The target is a carrier domain-containing protein from Methylotenera sp.: MGLDIIEFVMAAEKEFGLQLPDNEVSFITTVGEFTNLIHQKLLAKYGLTPCPSNDAVFDKIKALLVKEQGLSASEIQRTSRFVQDLQMD

The starting binder is an antibody Fv: VH: QVQLVQSGAEVKKPGASVKVSCKASGYTSGRSSTSWVRQAPGQGIEWMGWIFIDNGLTNYAQKVQGRVTMTTDRSTSTAYMDLRSLRSDDTAVYYCARETETYDDSSGTYYYDEVWGQGTTVTVSS VL: DVVMTQSPLSLPVTLGQPASISCRSSQSAPEWLRDLAKNWFQQRPGQSPRRLIYKLSNRDSGVPDRFSGSGSGTDFTLKISRVEAEDVGFYYCMQTQEPPYTFGGGTKVEIK

The site centres on the end of a target helix, L42 to Y46, and the following loop, G47 to S53. The antibody's heavy chain (HC) covers target A44, G47 and L48, while its light chain (LC) meets Y46, T49 and P50. Numbering runs sequentially along each chain, without an antibody scheme. Every structure and binding outcome here comes from computation, not measurement.

## Variant 1: LC 36

Q: LC L36, in CDR-L1, rests against target P50. What does L36→D do?

A: Predicted binding is essentially unchanged, and the starting design remains the incumbent, our best so far. Aspartate only grazes P50, suggesting that the leucine contact contributes little.

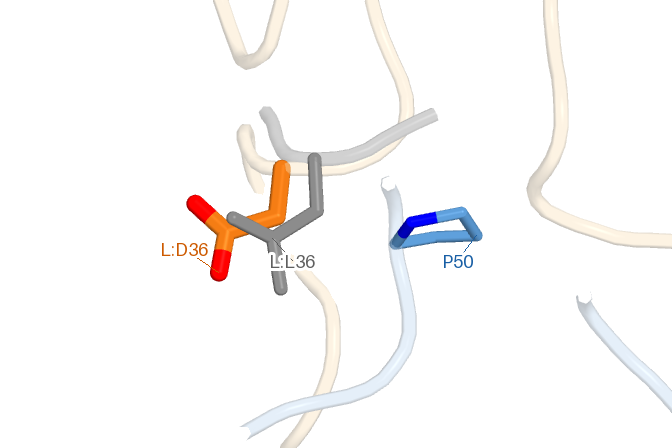
LC L36→D beside target P50, with the old side chain gray, the new one orange and target residues blue. In every panel, a dashed line is a polar contact in that particular model; the discussion ignores those that don't recur across predictions.

## Variant 2: HC 32 and LC 99

Q: HC S32 brushes target L48, and LC P99 brushes target K45. What happens with HC S32→L/LC P99→D?

A: Computed binding goes down. No reliable binding arrangement emerges, so the contacts cannot say which mutation is responsible.

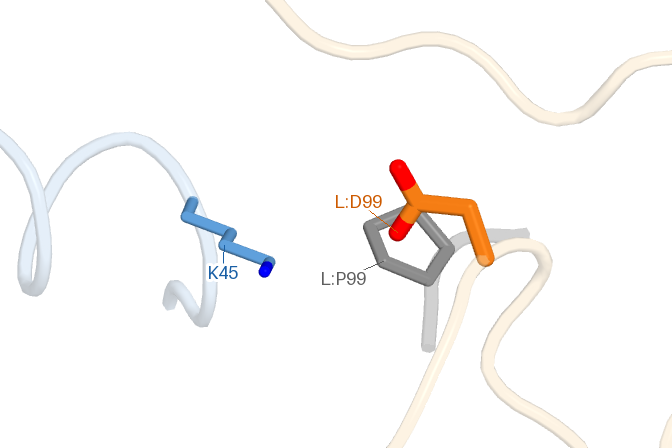
LC P99→D beside target K45.

## Variant 3: HC 52 and 99

Q: HC F52 lies against target L48, while HC E99 contacts L48 and hydrogen-bonds to target T49. How does HC F52→Q/E99→D fare?

A: It scores level with the incumbent and is set aside. HC Q52 trades the L48 contact for a hydrogen bond to target L43's backbone, possibly an even exchange. HC D99 still reaches L48 and bonds to T49.

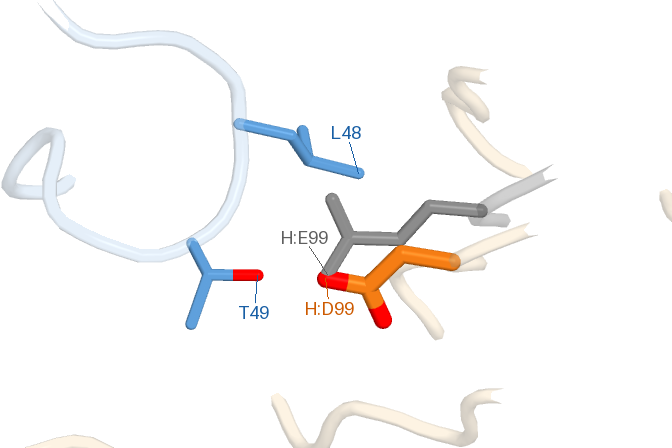
HC E99→D with target L48 and T49.

## Variant 4: HC 99 and LC 32

Q: HC E99 meets target L48 and T49, and LC W32 sits on target L42, Y46 and P52. What about HC E99→D/LC W32→F?

A: The modelled interaction holds steady, so neither mutation is kept. HC D99 retains the T49 hydrogen bond but loses its packing. LC F32 keeps tryptophan's partners and adds target F16, so a smaller ring seems sufficient for this hydrophobic patch.

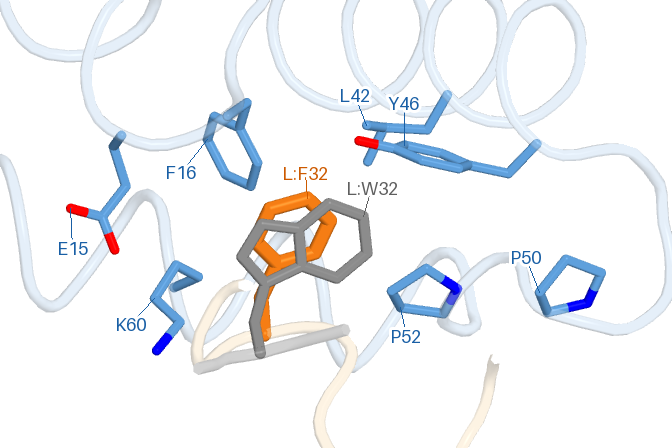
LC W32→F among target F16, L42, Y46 and P52.

## Variant 5: HC 99 and LC 54

Q: Target T49 hydrogen-bonds to HC E99 and touches the framework residue LC Y54. What follows from HC E99→D/LC Y54→L?

A: A predicted gain makes this the new incumbent. HC D99 touches target L48, as HC R31 now does, while LC L54 and HC Y112 meet T49. Hydrogen bonds to T49 from HC 99 and LC R51 disappear.

Leucine may fit better beside threonine than the bulky tyrosine does. The earlier ties involving E99→D point that way, but Y54→L is not tested alone.

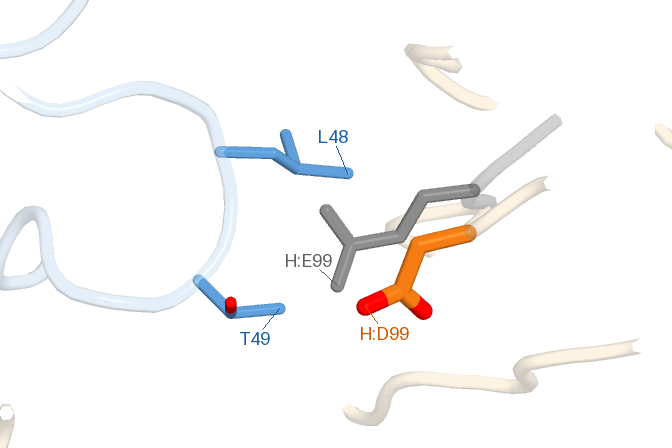
HC E99→D next to target L48 and T49.

## Variant 6: HC 33

Q: HC S33, in CDR-H1, just reaches target L48. What is the effect of S33→Y?

A: Predicted binding is far weaker, and the antibody cannot be placed with confidence. A large ring probably has no room this close to the target loop.

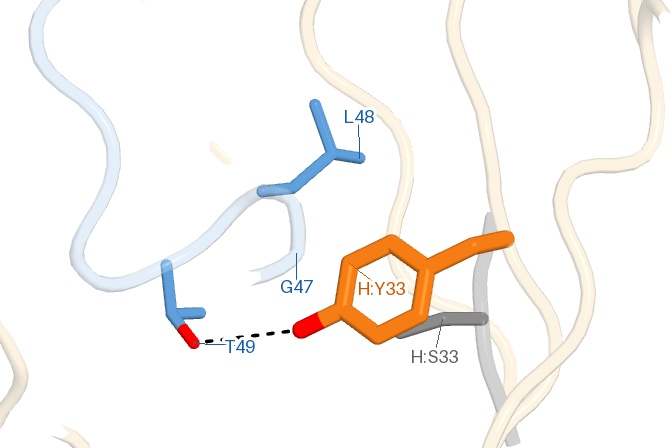
HC S33→Y near target G47, L48 and T49.

## Variant 7: HC 31 and 110

Q: HC R31 lies along target L43 and L48, and HC Y110 skims target S53. How does HC R31→E/Y110→G compare?

A: It scores below the incumbent, with no dependable model of the complex. Either the charge reversal or a more flexible CDR-H3 could be responsible.

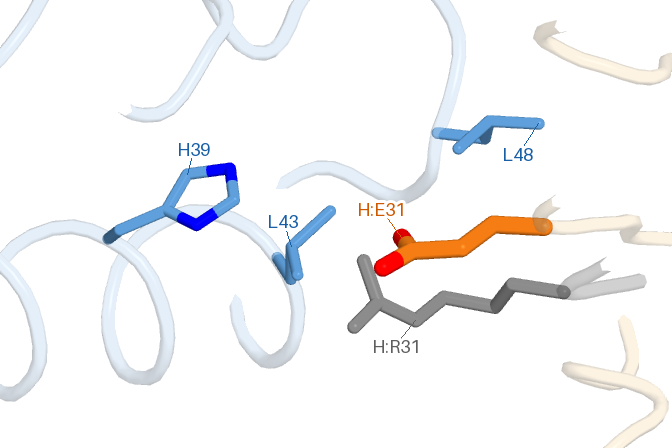
HC R31→E with target H39, L43 and L48.

## Variant 8: LC 96

Q: LC T96, in CDR-L3, contacts target P50. Does T96→S change anything?

A: Computed binding hardly moves, and threonine stays. Serine also contacts P50, so the extra methyl group appears dispensable.

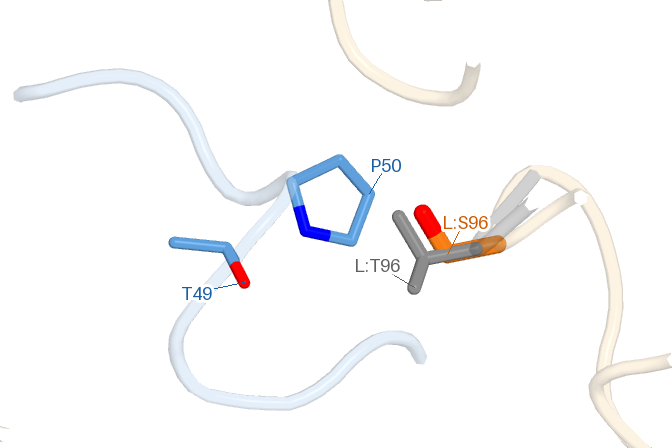
LC T96→S beside target T49 and P50.

## Variant 9: LC 32 and 36

Q: In the incumbent, LC W32 covers target F16, L42, Y46 and P52 and hydrogen-bonds to target E15's backbone. LC L36 grazes target P50. What does LC W32→F/L36→D bring?

A: The modelled interaction gets stronger, and both mutations carry forward. LC F32 gives up the hydrogen bond, keeps the hydrophobic patch and reaches target K60. LC D36 remains at the fringe of P50.

The smaller ring may seat better, while aspartate may suit a position that buries little against the target. Both mutations appeared in earlier ties, so the benefit seems to depend on their pairing or on the changed background.

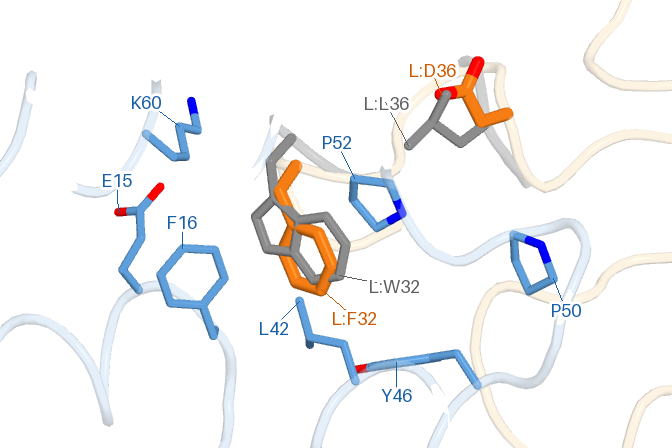
LC W32→F/L36→D with target F16, L42, Y46, P50, P52 and K60.

## Variant 10: LC 32 and 36 again

Q: LC F32 occupies that hydrophobic patch, and LC D36 lightly touches target P50. Where does LC F32→Y/D36→E land?

A: It scores far below the incumbent and yields no trustworthy bound structure. The additions are only a hydroxyl and a methylene, which hints at tight space around at least one position.

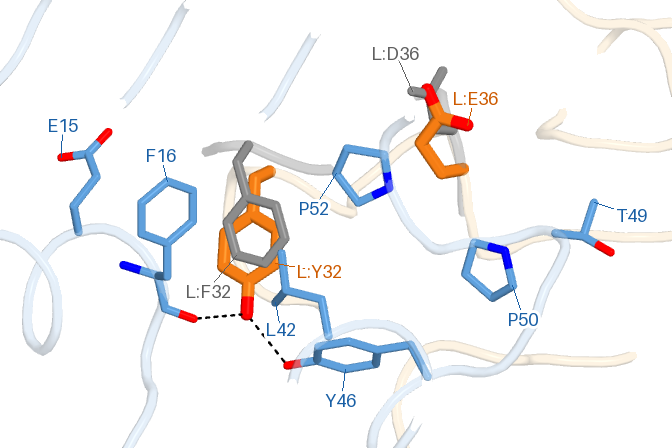
LC F32→Y/D36→E with target F16, L42, Y46, P50 and P52.

## Variant 11: HC 33 again

Q: HC S33 makes only glancing contact with target L48. What happens with S33→A?

A: Predicted binding is about the same, so serine remains. Alanine does settle against L48. Taken with the tyrosine result, this suggests that small size matters more here than polarity.

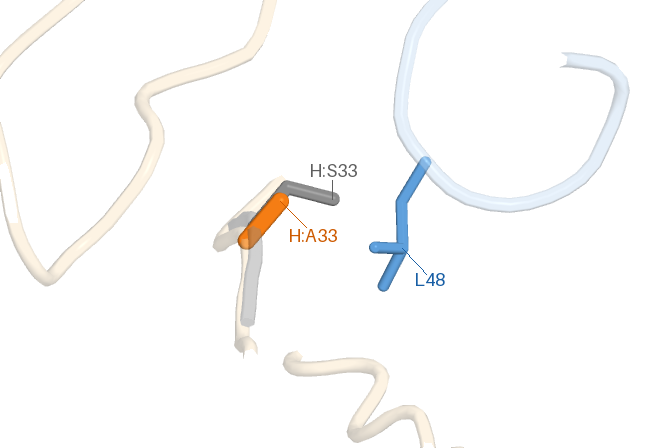
HC S33→A beside target L48.

## Variant 12: HC 99 and 101

Q: HC D99 and E101, both in CDR-H3, lean on target L48. What does HC D99→Q/E101→I do?

A: Computed binding drops sharply. HC I101 keeps the L48 contact, but Q99 scarcely reaches L48 or T49. Looser packing or the removal of two negative charges may be the cause, though the mutations cannot be separated.

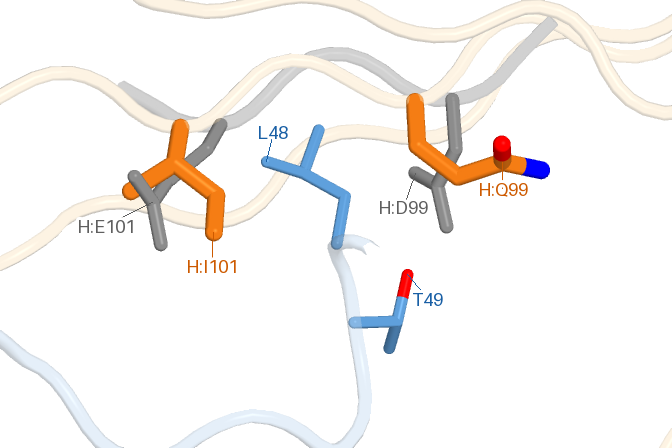
HC D99→Q/E101→I with target L48 and T49.

## Variant 13: HC 31 and LC 32

Q: HC R31 touches target L48, and LC F32 contacts target F16, L42, Y46, P52 and K60. How does HC R31→I/LC F32→W fare?

A: The prediction is a tie, and the incumbent stands. HC I31 still meets L48. LC W32 loses P52 and K60 but gains target E15 and a hydrogen bond to F16's backbone. Some packing on target L48 and T49 vanishes elsewhere, so the changes may offset one another.

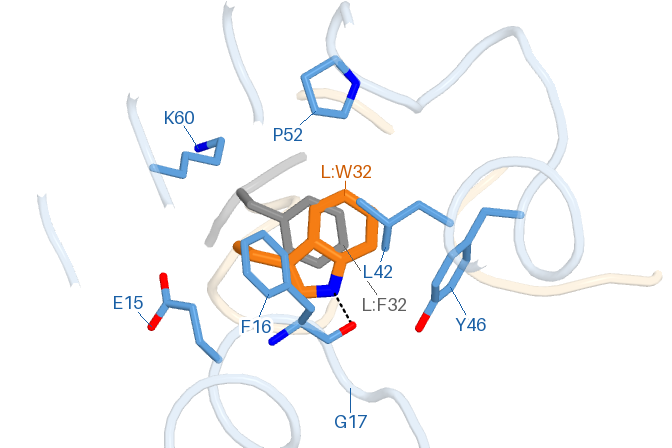
LC F32→W among target E15, F16, L42, Y46, P52 and K60.

## Variant 14: HC 99 and LC 54 again

Q: HC D99 contacts target L48, and LC L54 contacts target T49. What comes of HC D99→S/LC L54→A?

A: The result is a predicted loss. HC S99 only skims L48 and T49, and LC A54 has no consistent target contact. These shorter side chains probably leave the loop less well supported.

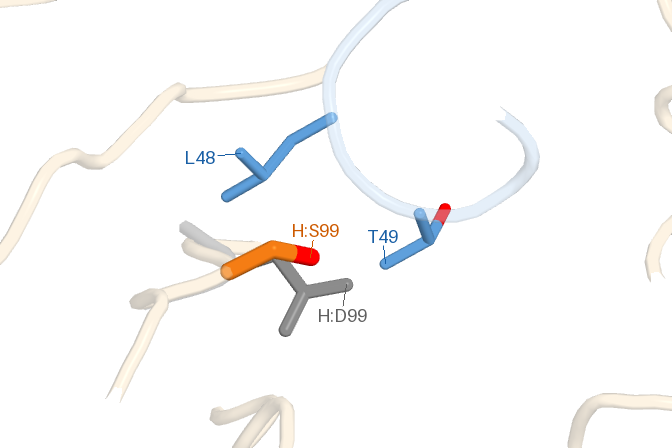
HC D99→S near target L48 and T49.

## Variant 15: HC 99 and LC 96

Q: With HC D99 against target L48 and LC T96 against target P50, what does HC D99→Y/LC T96→D change?

A: The modelled interaction gets much weaker. HC Y99 makes little contact with the loop. LC D96 still meets P50, but LC L33 loses P50 and LC L54 loses target T49. The ring may displace the loop, or a charge beside proline may be costly to bury.

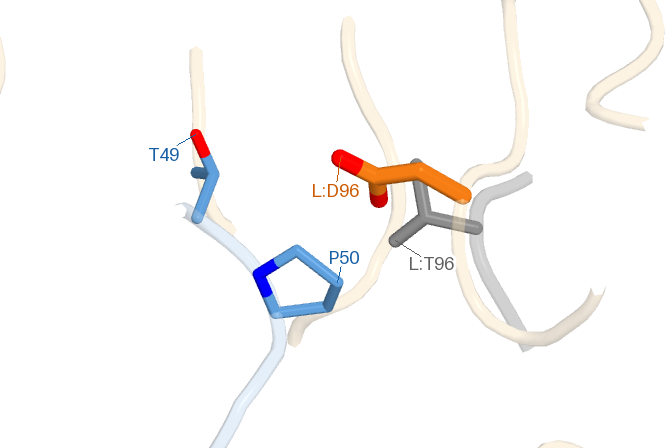
LC T96→D with target T49 and P50.

## Variant 16: LC 101

Q: LC Y101, in CDR-L3, hydrogen-bonds to the backbone of target Y46. What is the effect of Y101→R?

A: Predicted binding is stronger, and this becomes the incumbent. Arginine keeps that bond, HC N59 gains one to target A44's backbone, and LC P99 settles against target K45. Helix ends like this one expose backbone carbonyls, which plausibly favor a positively charged donor.

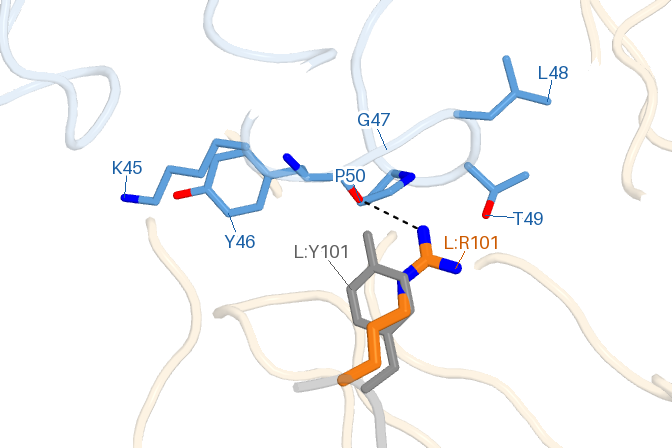
LC Y101→R beside target K45, Y46 and G47.

## What this target wants

Variant 16 is the overall best, with predicted binding far stronger than the start. It carries HC E99→D and LC W32→F/L36→D/Y54→L/Y101→R.

Its sequence is: VH: QVQLVQSGAEVKKPGASVKVSCKASGYTSGRSSTSWVRQAPGQGIEWMGWIFIDNGLTNYAQKVQGRVTMTTDRSTSTAYMDLRSLRSDDTAVYYCARDTETYDDSSGTYYYDEVWGQGTTVTVSS VL: DVVMTQSPLSLPVTLGQPASISCRSSQSAPEFLRDDAKNWFQQRPGQSPRRLILKLSNRDSGVPDRFSGSGSGTDFTLKISRVEAEDVGFYYCMQTQEPPRTFGGGTKVEIK

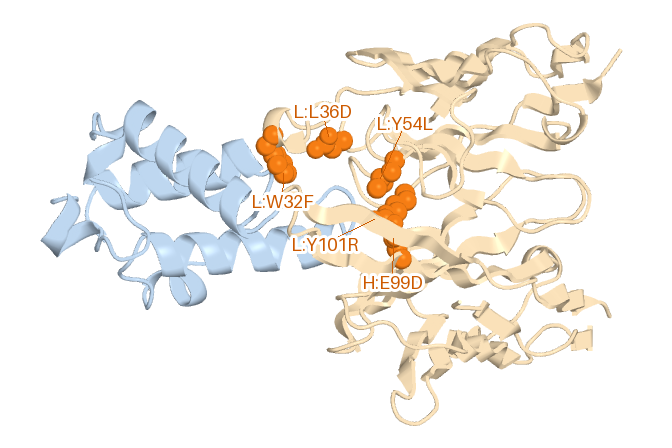
The final complex, with the target pale blue, the binder pale orange and the mutated side chains as orange spheres.

The predictions favor a close fit around the target's L48–P50 loop. HC R31, F52, D99, E101 and Y112 surround L48, LC L54 supports T49, and a small neutral residue at LC 96 meets P50. At the helix end, HC W50 and L57 cover target A44, while HC N59 and LC R101 hydrogen-bond to the backbone. That arginine is the only predicted gain traced to a single mutation. The target's F16, L42 and Y46 patch suits an aromatic at LC 32, where the best design pairs phenylalanine with LC D36.

The predictions also favor keeping HC 33 small and HC 99 acidic, although every loss of that acid comes with a second mutation. Combinations to avoid include enlarging LC 32 and 36 together, shortening HC 99 and LC 54 together, HC R31→E/Y110→G, and HC S32→L/LC P99→D. Around this loop, side chains of suitable size appear to matter more than keeping every hydrogen bond.